Student: The target is a peptidase A2 domain-containing protein: MGFAYVRVTVHGRRGSREFRMLADTGSTYTVLSPESISELGLMETPYSVELTLADKRRIRAALFLAEVEVAGRRGPVLVVQVDTPTPLLGVYALETLGFKVNPKTGELEEISPEGGYLLNV

The starting minibinder is: EGNVWIIENDNYRLEVDEDEKEIRLYDKDGTIIFRMPSDFEVDEDDMEFFKNFLRLMGYHGDFRIYRQ

Computed backbone of the complex, before any changes:
Amino acid sequence: MGFAYVRVTVHGRRGSREFRMLADTGSTYTVLSPESISELGLMETPYSVELTLADKRRIRAALFLAEVEVAGRRGPVLVVQVDTPTPLLGVYALETLGFKVNPKTGELEEISPEGGYLLNV
Amino acid sequence: EGNVWIIENDNYRLEVDEDEKEIRLYDKDGTIIFRMPSDFEVDEDDMEFFKNFLRLMGYHGDFRIYRQ
């Protein structure tokens, strides 16, 4: 089962950049590298979360805030910094923007108006 | 109950809901602008951050803060 790559524009205090992110329902939070977060000047929140990594280690990571845009939908997204070769678009971001991942194709699908959120209003 | 922080002015209302683990923004007509999942444990000292969050997103004005 594969996940689709998605073009995501990320807006921060220092500028904006388009990323090719993997839409990954296995990740609660959106993931960007420390270098990307610094370059964009993402706002650090006063909050942190505990992450359980694939090797079962637990770390506490600060949450950053970005505004992201995907396929004409725009909204606030919480980001953790992890040094990864591919940035990840996580479950909370998908929920905020009103998307789901098709489990057979890995592609993003819009949630219907009855089940979705209003974005970019 | 007093588990929702309200940050609002004449044009916008932000609800930071600790019970539902959700942040919701409404316009003056009560229409939802966004809702996002959050796991925040919120206290009074965080309110300046939430005002700055609103300003970063383009929602301007002087905001009142209270708990509901």
């Amino acid at each position: 089962m594969g996940f689709a790559y998605v073009r995501v524009t990320v807006h921060g205090r220092r500028g904006s950049r388009e990323f090719r992110m993997l839409a990954d329902t296995g990740s609660t939070y959106t993931v960007l590298s420390p270098e990307s977060i610094s370059e964009l000047g993402l706002m650090e929140t006063p909050y942190s979360v505990e992450l359980t990594l694939a090797d079962k280690r637990r770390i506490r990571a600060a949450l950053f805030l970005a505004e992201v845009e995907v396929a004409g939908r725009r909204g606030p997204v919480l980001v953790v910094q992890v040094d990864t070769p591919t940035p990840l678009l996580g479950v909370y971001a998908l929920e905020t923007l009103g998307f789901k991942v098709n489990p057979k194709t890995g592609e993003l699908e819009e949630i219907s108006p009855e089940g979705g959120y209003l974005l970019n209003v | 109950e007093g588990n929702v922080w309200i940050i609002e002015n004449d044009n916008y209302r932000l609800e930071v809901d600790e019970d539902e683990k959700e942040i919701r923004l409404y316009d003056k007509d009560g229409t939802i602008i966004f809702r996002m999942p959050s796991d925040f444990e919120v206290d009074e000292d965080d309110m300046e951050f939430f005002k700055n969050f609103l300003r970063l997103m383009g929602y301007h004005g002087d905001f009142r803060i209270y708990r509901q």

All structures and binding effects discussed here are computed, not measured.

Does mutating the binder's arginine 35 to tyrosine leave less affinity than the starting design has?

Tutor: Yes, the mutant is predicted to retain less. Arg35, on a strand, rests against the target's Tyr117. Tyrosine trades that for a backbone hydrogen bond to target Thr96, which the binder's Met36 stops touching. The new bond apparently doesn't repay the lost packing, so the start remains the incumbent.

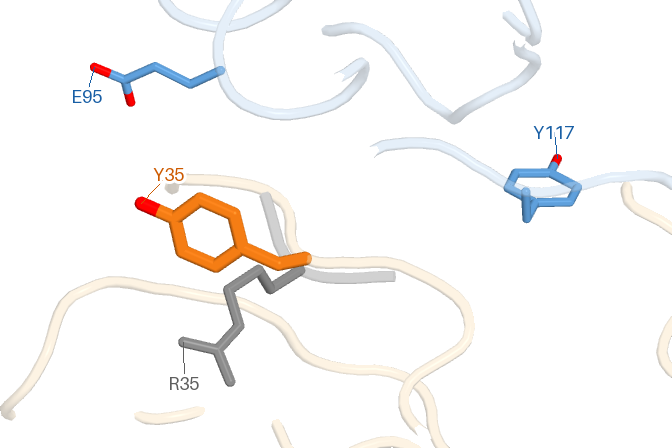
Arginine 35 to tyrosine near Glu95 and Tyr117, with the old side chain gray, the new orange and target residues blue. These views use one predicted model apiece and draw its polar contacts as dashes; the description keeps to bonds found in a majority of the models.

Student: Do aspartate 46 to valine and phenylalanine 50 to valine together hurt or help?

Tutor: They hurt badly in the prediction, leaving no reliable binding arrangement. From the binder's helix, Asp46 packs against and hydrogen-bonds to the target's Tyr47, which Phe50 grazes. Valine's side chain cannot form that bond, though either mutation could be responsible.

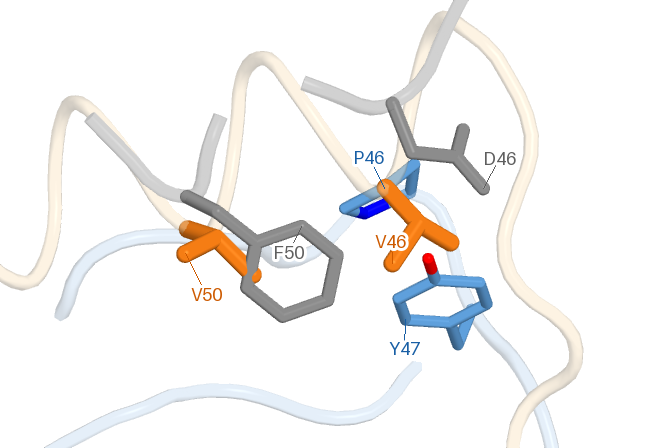
Valines 46 and 50, overlaid on the incumbent's pose, near target Pro46 and Tyr47.

Student: Is phenylalanine 40 to histidine likely to hurt the interaction?

Tutor: Yes, it likely does, and the mutant's placement is uncertain. Phe40 reaches from a loop to the target's Tyr47, Leu63 and Leu78. A smaller, more polar ring probably suits that greasy patch poorly.

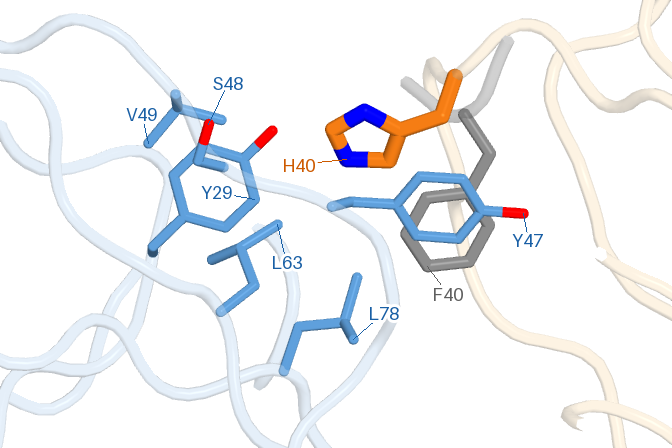
Phenylalanine 40 to histidine near target Tyr47, Leu63 and Leu78.

Student: Can the asparagine 52 to aspartate mutant out-bind the incumbent?

Tutor: No, it roughly ties in the prediction. Either residue only brushes the target's Met43 from the helix, so the added charge seems to matter little. The incumbent stays.

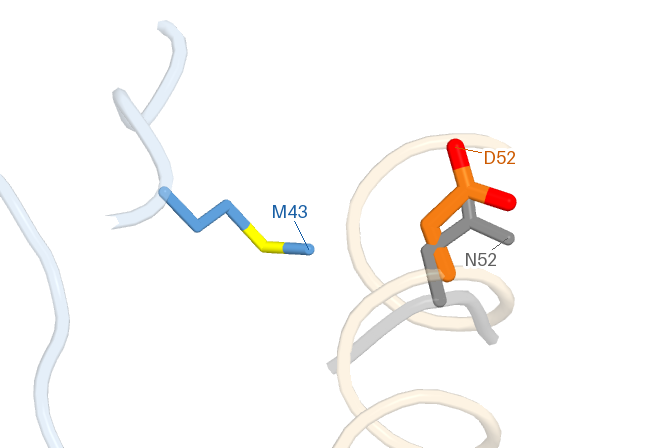
Asparagine 52 to aspartate beside target Met43.

Student: With phenylalanine 34 to isoleucine and phenylalanine 49 to leucine, does the binder retain less affinity?

Tutor: Yes, far less is predicted, with no dependable pose. Phe34, on the strand, lies against the target's Pro76, while Phe49, on the helix, covers target Met43, Thr45 and Pro46. Both replacements remain hydrophobic, so ring size or shape may matter at one or both sites.

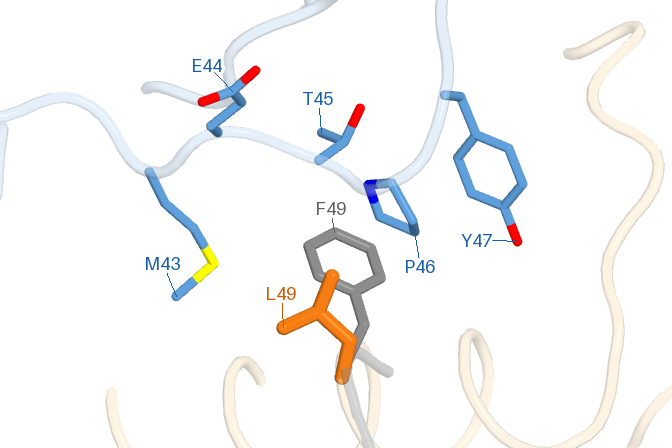
Phenylalanine 49 to leucine, overlaid on the incumbent's pose, near target Met43, Thr45 and Pro46.

Student: Does pairing asparagine 52 to aspartate with leucine 56 to phenylalanine hurt or help?

Tutor: It is predicted to help, and both mutations enter the incumbent. Leu56, on the helix, touches the target's Arg13 and Met43; phenylalanine keeps both and adds Gly12. Asp52 only skims target Arg13 and Met43 and was neutral alone, so the broader ring probably supplies the gain.

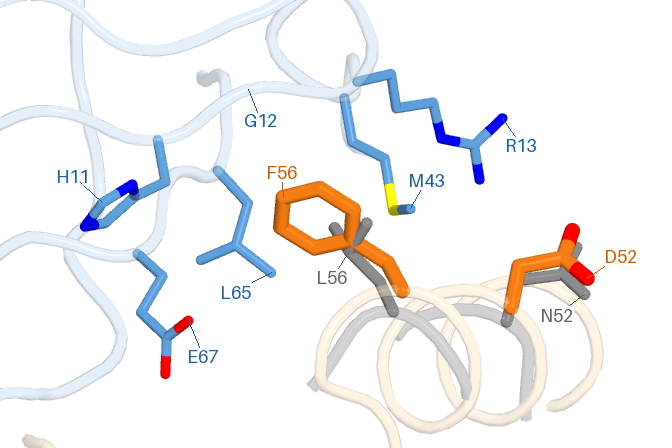
Leucine 56 to phenylalanine and asparagine 52 to aspartate near target Gly12, Arg13 and Met43.

Student: Are phenylalanine 34 to valine and methionine 36 to tyrosine likely to hurt?

Tutor: Yes, severely, according to the prediction, which finds no convincing pose. Both strand residues contact the target's Pro76, and Met36 also meets its Leu78 and Thr96. One side chain shrinks and the other grows, and this pair cannot separate their effects.

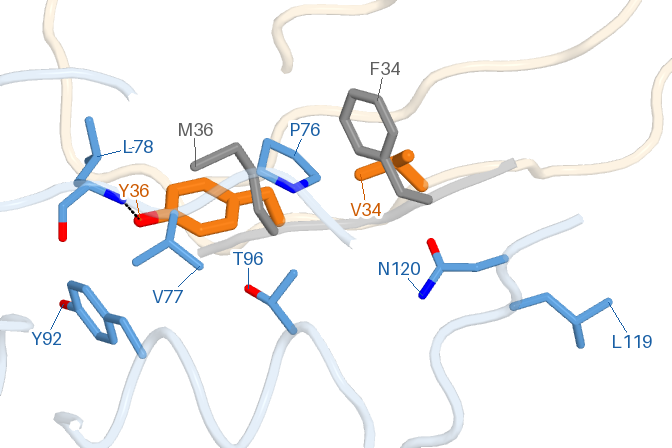
Methionine 36 to tyrosine and phenylalanine 34 to valine near target Pro76, Leu78 and Thr96.

Student: Can phenylalanine 40 to isoleucine with tyrosine 59 to leucine out-bind the incumbent?

Tutor: No, it is predicted to fall short. Ile40 keeps the target's Tyr47 but loses Leu78, and loop position 59 loses its faint touch on target Tyr117. Shorter reach at 40 is a plausible cause, though it isn't isolated.

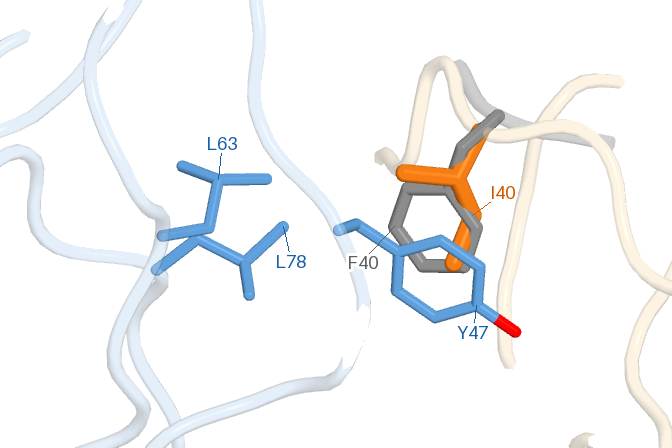
Phenylalanine 40 to isoleucine near target Tyr47, Leu63 and Leu78.

Student: Does methionine 36 to tyrosine alone retain less affinity?

Tutor: Yes, much less is expected, again without a trustworthy pose. This mutation is therefore damaging by itself. Flexible methionine fits among the target's Pro76, Leu78 and Thr96, where a rigid, hydroxyl-bearing ring may lack room.

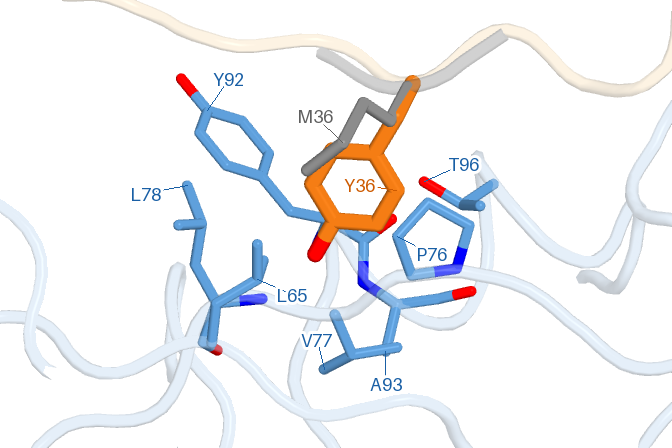
Methionine 36 to tyrosine, overlaid on the incumbent's pose, near target Pro76, Leu78 and Thr96.

Student: Do proline 37 to serine and phenylalanine 56 to leucine hurt or help?

Tutor: They greatly hurt predicted binding. Pro37, on the strand, sits against the target's helical Tyr92 and Glu95. Serine keeps Tyr92 and hydrogen-bonds to Glu95 and, through backbone, Thr96. Meanwhile Leu56 gives up target Gly12, and the binder's Met57 leaves target Pro76. Losing the ring probably contributes, as may losing proline's rigidity.

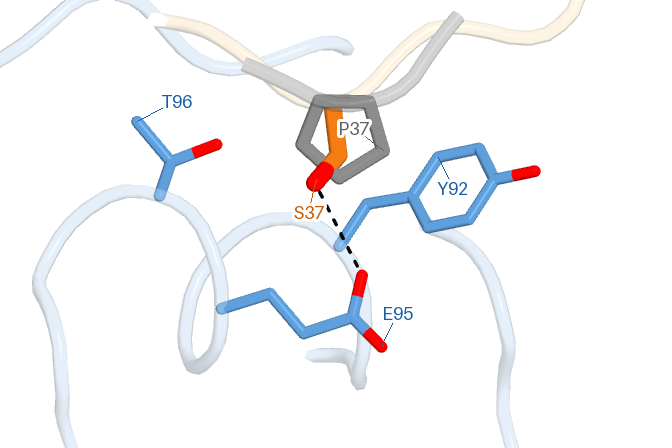
Proline 37 to serine near target Tyr92, Glu95 and Thr96.

Student: Is serine 38 to phenylalanine likely to hurt?

Tutor: No, it should actually help, by the prediction, and it joins the incumbent. Ser38, in a loop, has no lasting target contact, and phenylalanine only grazes the target's Tyr92. The benefit may be indirect: the binder's Phe49 gains target Tyr47, and its Phe56 gains target Leu65 and Ala66.

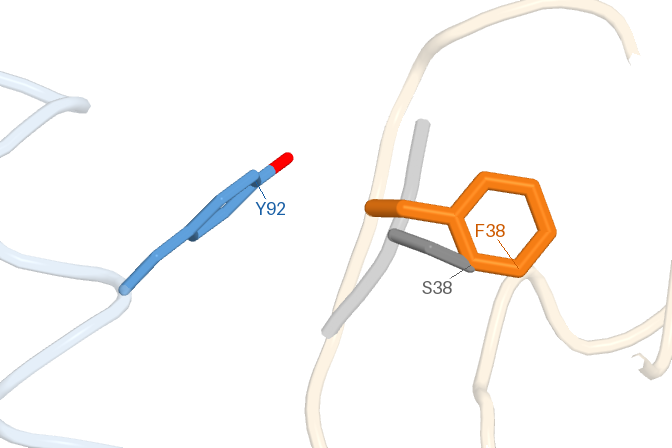
Serine 38 to phenylalanine beside target Tyr92.

Student: Can phenylalanine 49 to methionine with phenylalanine 56 to leucine out-bind the incumbent?

Tutor: No, it falls far short in the prediction. Position 49 loses the target's Met43 and Tyr47 while gaining Leu65, and position 56 keeps only target Arg13. Broad rings seem to cover this surface better, though their separate shares are unknown.

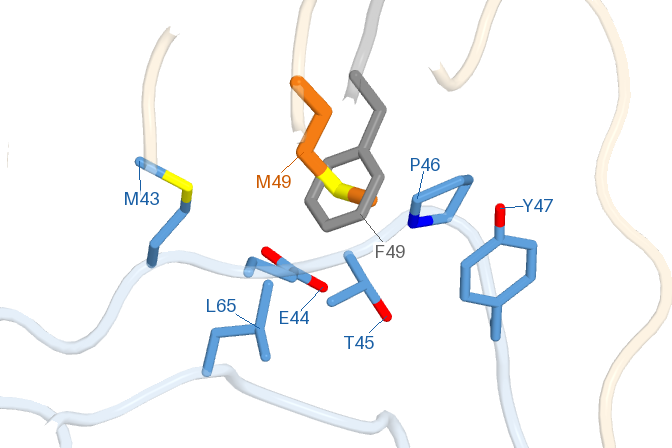
Phenylalanine 49 to methionine near target Met43, Tyr47 and Leu65.

Student: Do isoleucine 32 to phenylalanine and phenylalanine 40 to tyrosine leave less affinity?

Tutor: Yes, predicted affinity drops sharply. Loop position 32 gains contact with the target's Glu114, and Tyr40 keeps target Tyr47 and Leu63. Elsewhere, the binder's Met36, Pro37 and Phe50 lose target Thr96, Glu95 and Tyr47, respectively. The hydroxyl may be awkward in a greasy patch, but the contacts don't identify the cause.

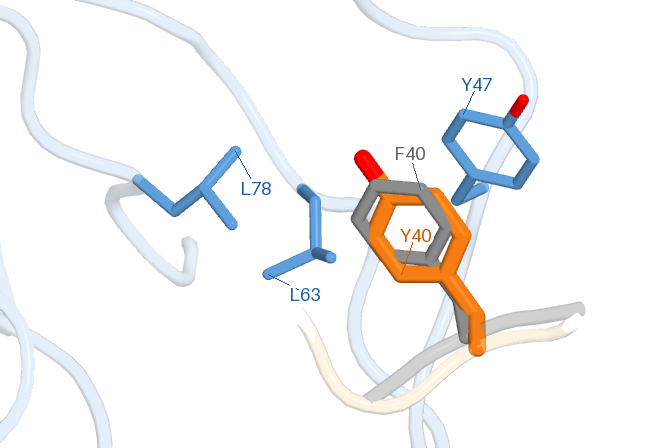
Phenylalanine 40 to tyrosine near target Tyr47, Leu63 and Leu78.

Student: Do phenylalanine 50 to methionine and phenylalanine 56 to aspartate hurt or help?

Tutor: They are predicted to hurt. Met50 loosens its contact with the target's Tyr47. Asp56 keeps target Arg13 and Met43 but loses Gly12, Leu65 and Ala66. A negative charge beside arginine sounds attractive, yet it doesn't appear to offset the pair's lost packing.

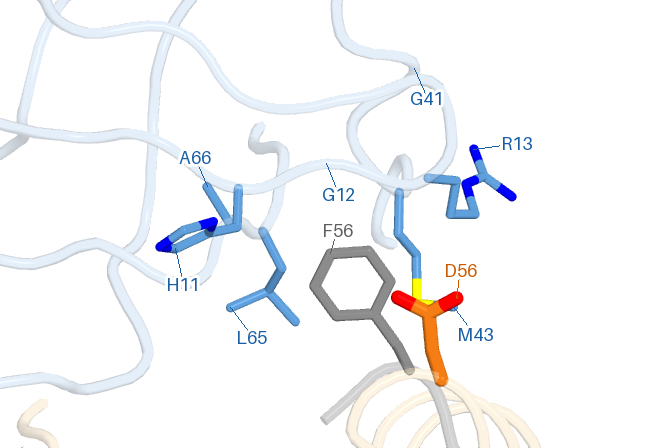
Phenylalanine 56 to aspartate near target Arg13, Met43 and Leu65.

Student: Are aspartate 52 to leucine and phenylalanine 56 to isoleucine likely to hurt?

Tutor: Yes, heavily, and the modelled binder sits differently. Position 52 leaves the target's Met43 for Tyr92, Leu119 and Val121, while 56 leaves the patch around target Arg13 for Tyr29 and Tyr92. Removing the ring and adding an exposed leucine may together favor this other placement.

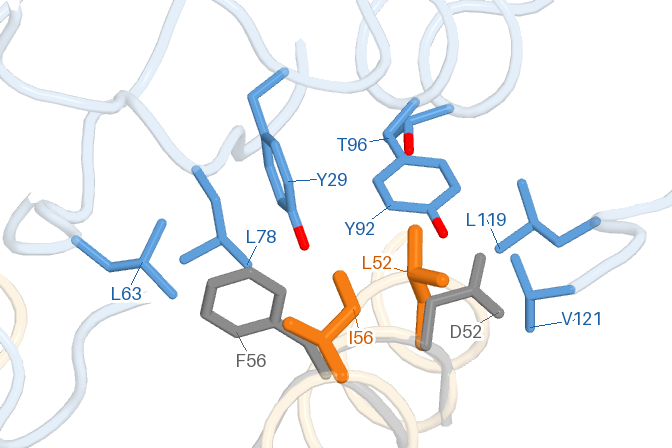
Phenylalanine 56 to isoleucine and aspartate 52 to leucine, with the binders overlaid, near target Tyr29, Tyr92 and Leu119.

Student: Can arginine 35 to glutamine out-bind the incumbent?

Tutor: No, its predicted binding is weaker. Both residues merely brush the target's Thr96, and the binder's Phe40 even gains target Leu78, so contacts don't explain the loss. Since tyrosine also fares worse here, arginine's charge or length may matter.

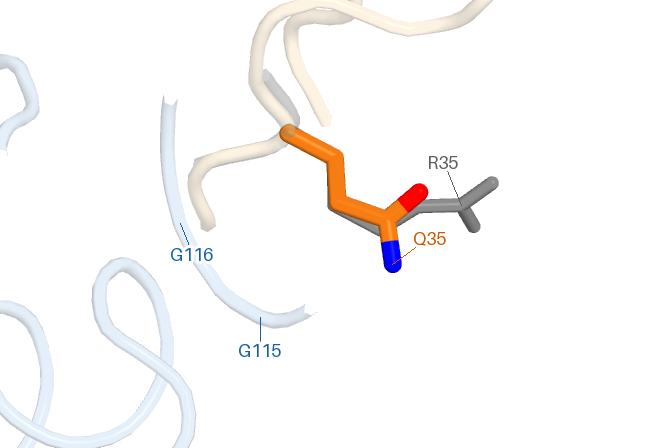
Arginine 35 to glutamine near target Gly115 and Gly116.

Student: With aspartate 39 to proline and phenylalanine 53 to methionine, does the binder retain less affinity?

Tutor: No, it is predicted to hold more, and both mutations are kept. Pro39, in the loop, gives up a hydrogen bond to the target's Tyr29 but stays against Tyr92. Met53, on the helix, keeps target Leu65 and releases Pro76. Nearby, the binder's Phe38 gains target Tyr47 and Leu78, and Phe40 gains target Tyr29. Proline may stiffen the loop and present those rings better, but neither mutation is tested alone.

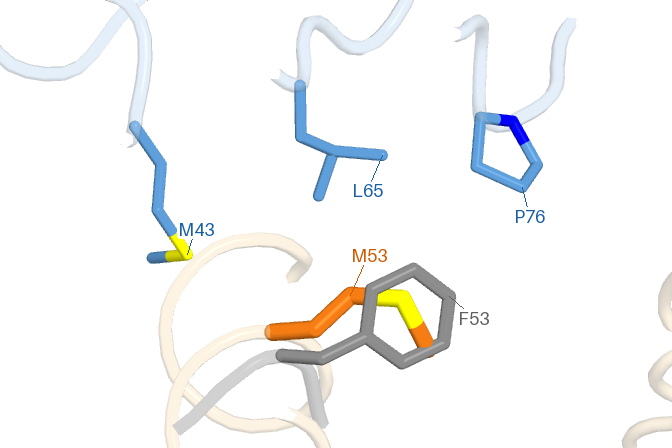
Phenylalanine 53 to methionine near target Met43, Leu65 and Pro76.

Student: Which design is best overall?

Tutor: That mutant, which carries Phe38, Pro39, Asp52, Met53 and Phe56. It is predicted to bind far better than the start, with a confidently modelled interface: EGNVWIIENDNYRLEVDEDEKEIRLYDKDGTIIFRMPFPFEVDEDDMEFFKDMLRFMGYHGDFRIYRQ

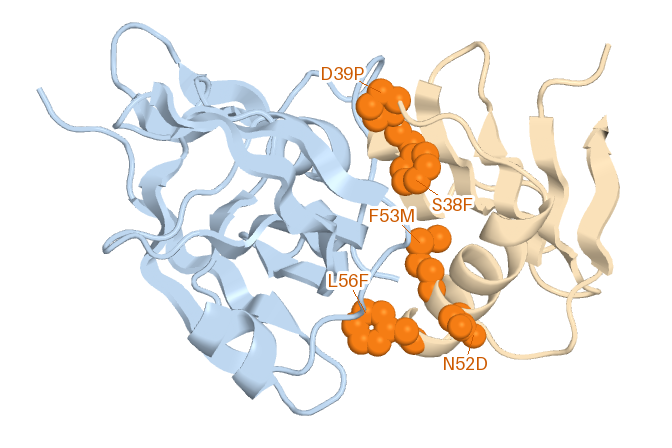
The final complex, with the target pale blue, the binder pale orange and side chains that differ from the start as orange spheres.

Student: What does this target want from a binder?

Tutor: The predictions favor broad hydrophobic coverage. On the binder's strand, they favor Phe34 and flexible Met36 against target Pro76, Pro37 against target Tyr92 and Glu95, and arginine at 35. In the loop, they favor phenylalanines at 38 and 40, flanking Pro39 and covering the target's Tyr47, Leu63 and Leu78.

On the helix, they favor Asp46 hydrogen-bonding to target Tyr47, Phe49 across target Met43 and Pro46, Met53 against target Leu65, and Phe56 spanning target Gly12, Arg13 and Leu65. Position 52 accepts asparagine or aspartate. Support is most direct for binder positions 35, 36, 38, 40 and 56; most others change only in pairs.

The predictions argue against tyrosine at 36, polar rings at 40, smaller side chains at 34, 49 or 56, and trading packing for hydrogen bonds.